A methionine on one loop of the target, a FeS cluster biogenesis domain-containing protein from Desulfovibrionales, sits where both chains of the starting antibody Fv reach it. All structures and outcomes here are computed predictions, untested by experiment.

Target: MISLTEEARKELEAYFEGKEKTPIRVYLAPGGCSGPRLALALDEPGEDDETSEDNGLTLCINKELAEKVGAVTVGMTHMGFVVESEIPLPSGGNGGGCSSCCGGCGSSGGCH

Starting design: VH: QVQLVQSGAEVKKPGASVKVSCKASGYTFTSSYMNWVRQAPRQGLEWMGMIKPYKGTTRYAQKFKDRVTMTRDTSTSTVYMELSSLRSEDTAVYYCARIPFLGVGIGFDYWGQGTLVTVSS VL: DIVMTQTPLSLSVTPGQPASISCRSSESLLYSDGYSDLYWYLHKPGQPPQLLIYLASNRYSGVPDRFSGSGSGTDFTLKISRVEAEDVGVYYCMQSKGETPTFGGGTKVEIK

Numbering runs sequentially along each chain. Antibody residues are marked VH or VL, and unmarked ones, such as that methionine, Met79, belong to the target. Each variant is made from and compared with the parent, the best design so far.

## VH position 103

Problem: Is binding enhanced by swapping VH glycine 103 to glutamate?

Solution: No, it is predicted to diminish. The CDR-H3 glycine makes a backbone hydrogen bond with Leu40. Glutamate finds no steady partner and the pose shifts, suggesting that a charged side chain fits poorly here.

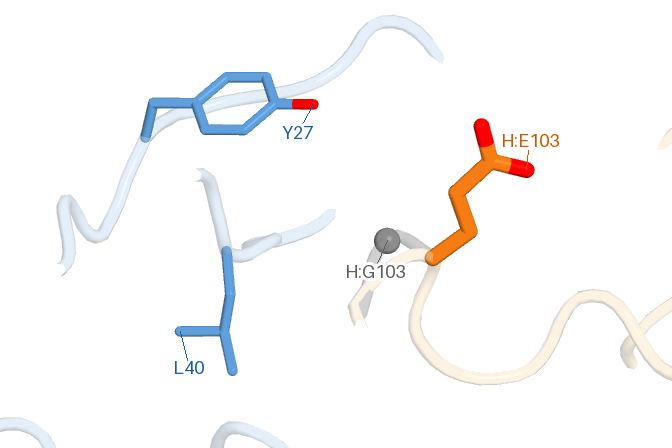
VH glycine 103 to glutamate near Tyr27 and Leu40, with the old residue gray, the new orange and the target blue. The close-ups each come from a single predicted structure, whose polar contacts are dashed; some don't hold up in repeat predictions, and the text doesn't count them.

## VH position 101 and VL position 31

Problem: Can I swap VH phenylalanine 101 to proline and VL tyrosine 31 to arginine without worrying about losing binding?

Solution: No, predicted binding drops sharply. In the parent, the CDR-H3 phenylalanine nestles among Glu11, Leu12, Tyr15 and Phe81, while the CDR-L1 tyrosine rests on Thr77. The variant cannot be placed reliably. Lost aromatic packing is a plausible cause, but neither swap can be blamed alone.

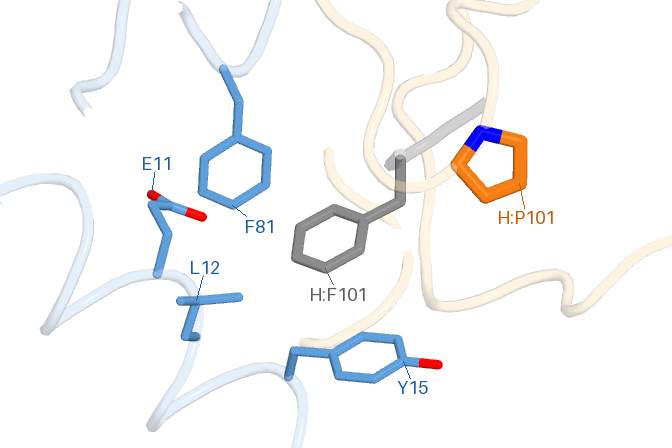
VH phenylalanine 101 to proline, with Glu11, Leu12, Tyr15 and Phe81.

## VL position 99

Problem: Relative to the parent, would VL glutamate 99 to arginine be expected to raise or lower binding?

Solution: Lower it, most likely. Both side chains lie against His78 from CDR-L3, so the contacts do not explain the cost of reversing the charge.

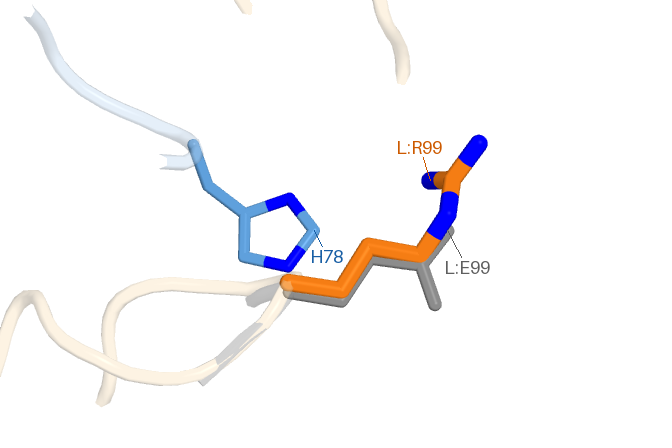
VL glutamate 99 to arginine, beside His78.

## VH positions 52 and 54

Problem: How would binding shift with VH lysine 52 to tyrosine and VH tyrosine 54 to arginine?

Solution: It is predicted to weaken greatly. In the parent's CDR-H2, the lysine forms a salt bridge with Glu11, while the tyrosine hydrogen-bonds to Glu11 and covers Ala14 and Tyr15. The variant has no dependable pose, perhaps because the pair of swaps undoes this hold on the target helix.

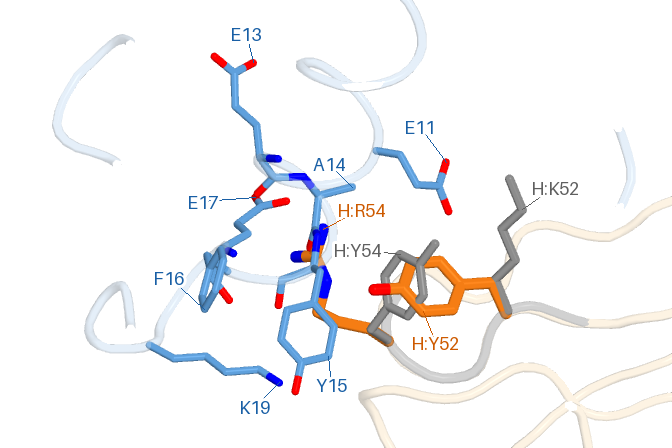
VH lysine 52 to tyrosine and tyrosine 54 to arginine, laid onto the parent's pose near Glu11, Ala14 and Tyr15.

## VL position 58

Problem: Good or bad for binding: VL asparagine 58 to threonine?

Solution: Good, by prediction, and this variant becomes the parent. Either CDR-L2 residue hydrogen-bonds to the Gly32 backbone, so the local contact does not explain the gain. Elsewhere, VH Ser31 gains a hydrogen bond to Tyr15 and VH Val104 settles against Leu40 and Phe81, which may outweigh losses such as VH Gly103's bond to Leu40.

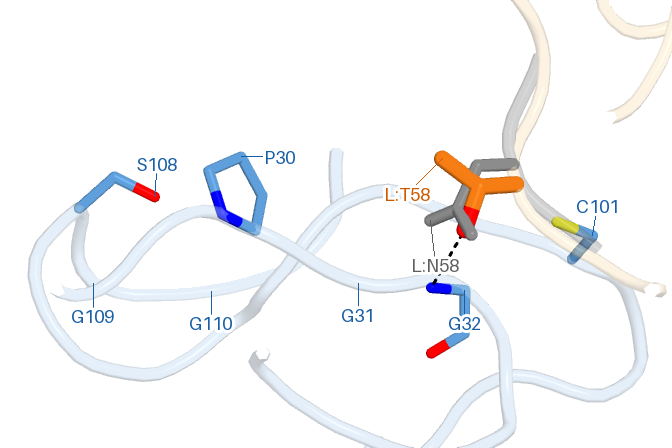
VL asparagine 58 to threonine, near Pro30, Gly31 and Gly32.

## VH position 59

Problem: Is VH arginine 59 to histidine a gain, a loss or neutral for binding?

Solution: A large predicted loss. The CDR-H2 arginine leans on His78 and hydrogen-bonds to its backbone. Histidine keeps no steady contact, probably because it is too short to span the gap.

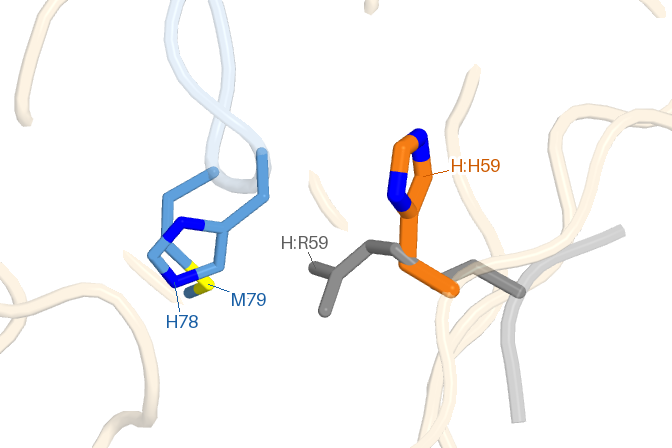
VH arginine 59 to histidine, with His78 and Met79.

## VH position 50

Problem: Is binding enhanced by swapping VH methionine 50 to histidine?

Solution: No, it is expected to diminish. The flexible CDR-H2 methionine presses against Met79, whereas histidine only grazes His78, and VH Arg59 loses its hydrogen bond there. A rigid, polar ring seems a poorer neighbour for the greasy Met79.

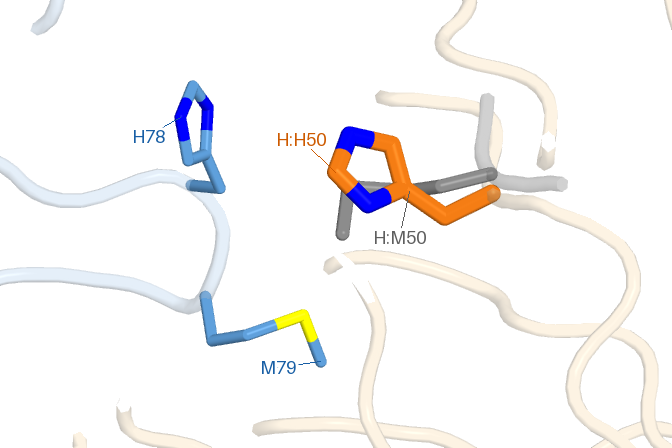
VH methionine 50 to histidine, with His78 and Met79.

## VH positions 54 and 105

Problem: Can I order VH tyrosine 54 to phenylalanine with VH glycine 105 to lysine without risking binding?

Solution: No, predicted binding drops. Lacking the hydroxyl, VH Phe54 cannot hydrogen-bond to Glu11, and it meets Ala14 and Glu17 in a shifted pose. In CDR-H3, the lysine gains a backbone hydrogen bond with Phe81, which glycine only brushes. Either swap could be responsible.

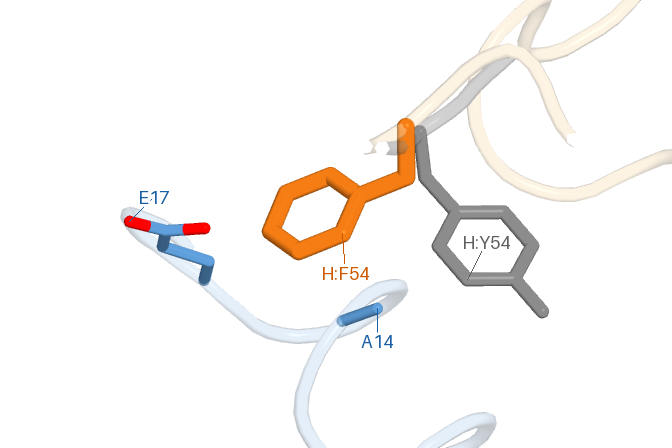
VH tyrosine 54 to phenylalanine near Ala14 and Glu17, with the parent laid onto the new pose.

## VL position 55

Problem: Would VL leucine 55 to glycine be expected to raise or lower binding?

Solution: Lower it, most likely by a lot. The CDR-L2 leucine lies against Arg37. Glycine makes a backbone hydrogen bond to Ser34 instead, apparently a poor exchange for a hydrophobic side chain's packing.

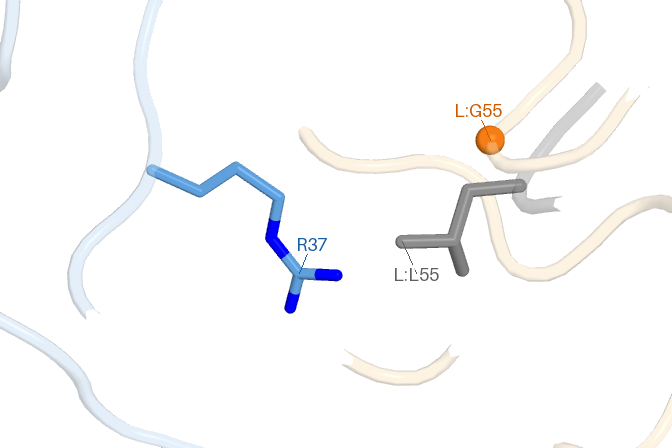
VL leucine 55 to glycine, beside Arg37.

## VH position 31 and VL position 97

Problem: How would binding shift with VH serine 31 to methionine and VL lysine 97 to leucine?

Solution: It is predicted to strengthen, and both swaps join the parent. In CDR-H1, methionine gives up serine's hydrogen bond to Tyr15 but still touches that residue and also reaches Leu42. In CDR-L3, leucine skims His78 just as lysine does. The pose shifts, bringing VH Val104 onto Val82 and Val83. Broader hydrophobic contact may explain the gain, though neither swap is tested alone.

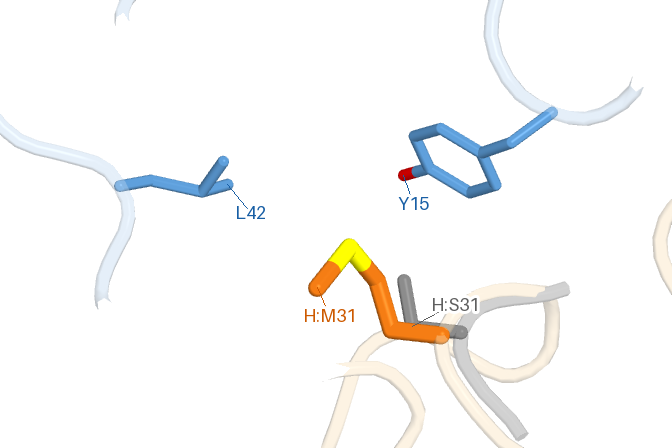
VH serine 31 to methionine, with Tyr15 and Leu42.

## VL position 60

Problem: Good or bad for binding: VL tyrosine 60 to phenylalanine?

Solution: Neither, by prediction, so the parent stays. This CDR-L2 position has no lasting target contact with either ring, which probably makes the hydroxyl dispensable.

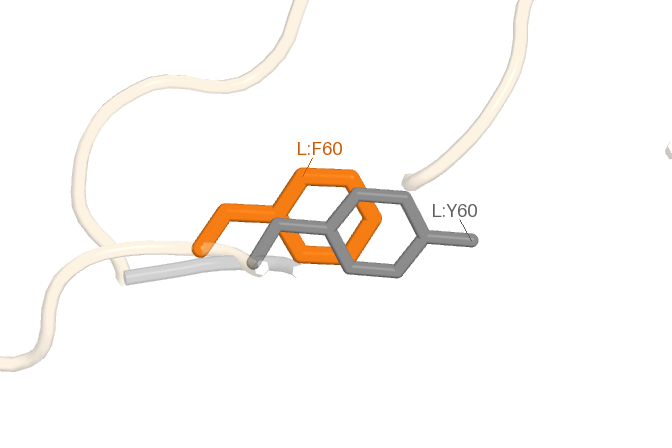
VL tyrosine 60 to phenylalanine, with no target residue close enough to draw.

## VL position 97

Problem: Is VL leucine 97 to aspartate a gain, a loss or neutral for binding?

Solution: A predicted loss. Leucine's faint touch on His78 disappears, the pose shifts, and VH Met50 parts from Met79. A short, charged side chain may unsettle the nearby packing indirectly.

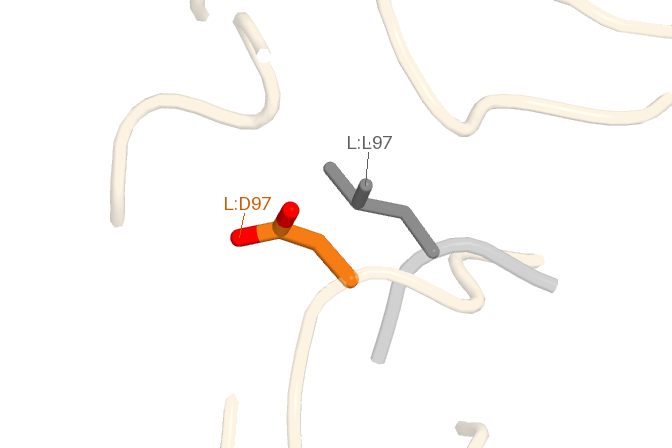
VL leucine 97 to aspartate, with no target residue close enough to draw.

## VH position 52

Problem: Is binding enhanced by swapping VH lysine 52 to phenylalanine?

Solution: No, predicted binding is greatly diminished. Lysine lies along Glu11 and pairs with its charge, while the variant has no trustworthy pose. A bulky, neutral ring cannot form that salt bridge and may also crowd the helix.

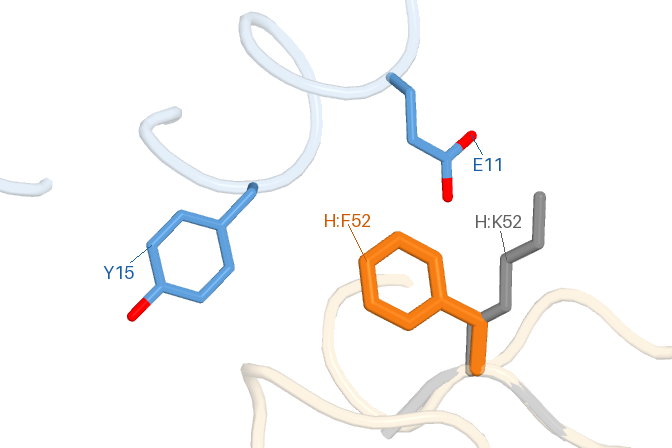
VH lysine 52 to phenylalanine, laid onto the parent's pose near Glu11 and Tyr15.

## VL position 54

Problem: Can I order VL tyrosine 54 to asparagine without worrying about losing binding?

Solution: Yes, binding is expected to hold steady, though the swap is not kept. This framework tyrosine only brushes Arg37, so little seems lost when asparagine falls out of contact.

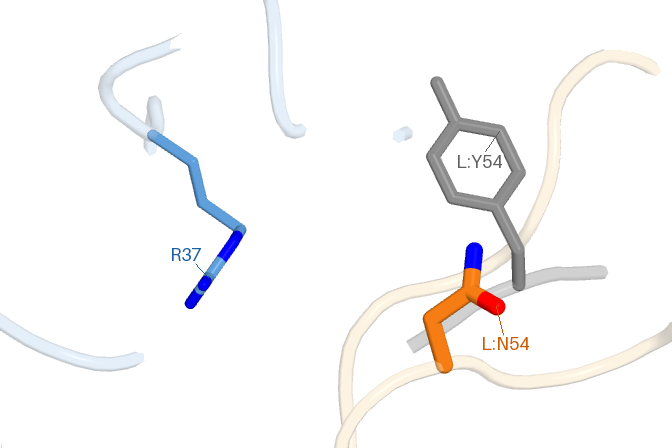
VL tyrosine 54 to asparagine, near Arg37.

## VL position 32

Problem: Would VL serine 32 to glycine be expected to raise or lower binding?

Solution: Lower it, most likely. The CDR-L1 serine hydrogen-bonds to Glu84, which glycine hardly reaches. In the shifted pose, VL Asp33 bonds to Glu84 through its backbone but brings its own negative charge close, a probable source of repulsion.

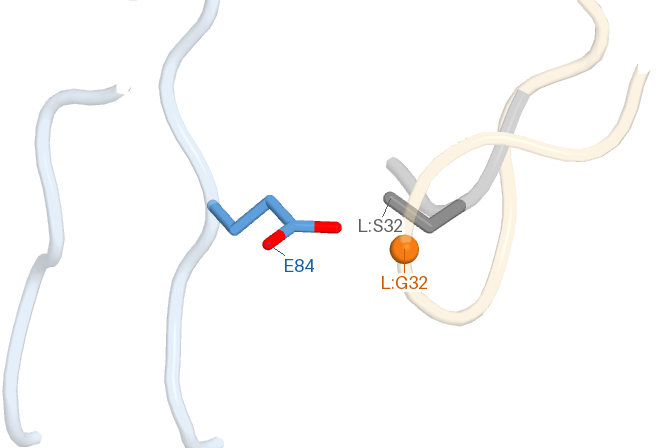
VL serine 32 to glycine, beside Glu84.

## VH position 52 again

Problem: How would binding shift with VH lysine 52 to isoleucine?

Solution: It is predicted to weaken. Isoleucine scarcely meets Glu11, and both the lysine's salt bridge and VH Tyr33's hydrogen bond to that residue vanish. VH Lys55 forms a substitute salt bridge, which may be why the cost is smaller than with phenylalanine.

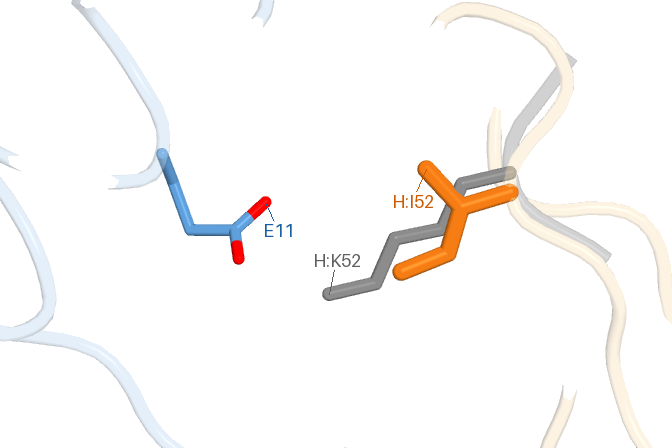
VH lysine 52 to isoleucine, beside Glu11.

## What the target wants

The best design carries VL asparagine 58 to threonine, VH serine 31 to methionine and VL lysine 97 to leucine. It is predicted to bind far better than the start, with a confidently modelled interface.

Final design: VH: QVQLVQSGAEVKKPGASVKVSCKASGYTFTMSYMNWVRQAPRQGLEWMGMIKPYKGTTRYAQKFKDRVTMTRDTSTSTVYMELSSLRSEDTAVYYCARIPFLGVGIGFDYWGQGTLVTVSS VL: DIVMTQTPLSLSVTPGQPASISCRSSESLLYSDGYSDLYWYLHKPGQPPQLLIYLASTRYSGVPDRFSGSGSGTDFTLKISRVEAEDVGVYYCMQSLGETPTFGGGTKVEIK

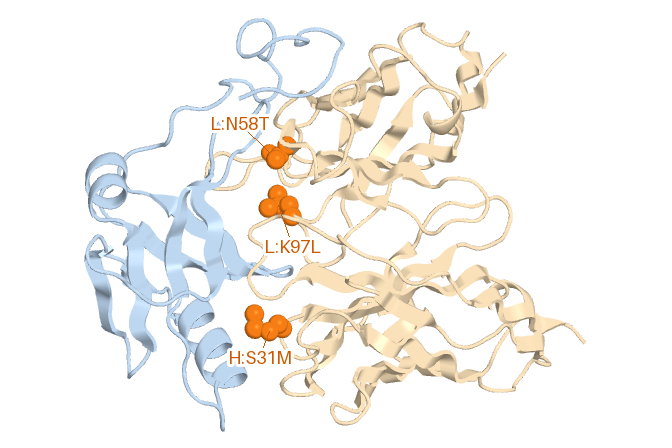
The final complex, with the target pale blue, the binder pale orange and the changed side chains as orange spheres.

At the target helix, the predictions favor a positive charge and hydrogen-bond donors around Glu11, supplied by VH Lys52, VH Tyr33 and VH Tyr54. Beside these, hydrophobic VH Met31, VH Phe101 and VH Leu102 cover the patch formed by Tyr15, Leu42 and Phe81.

At the His78 and Met79 loop, they favor nonpolar packing from VH Met50, a long donor at VH Arg59, glutamate over arginine at VL 99 and leucine over aspartate at VL 97. Along the rest of the site, they favor VL Leu55 against Arg37 and small hydroxyl side chains at VL Ser32 and VL Thr58, which bond to Glu84 and Ser34 respectively in the final model.

VL positions 54 and 60 tolerate the swaps tried. The predictions argue against neutral replacements for VH Lys52, histidine at VH 50 or 59, glutamate at VH 103, and trimming VL Ser32 or VL Leu55 to glycine.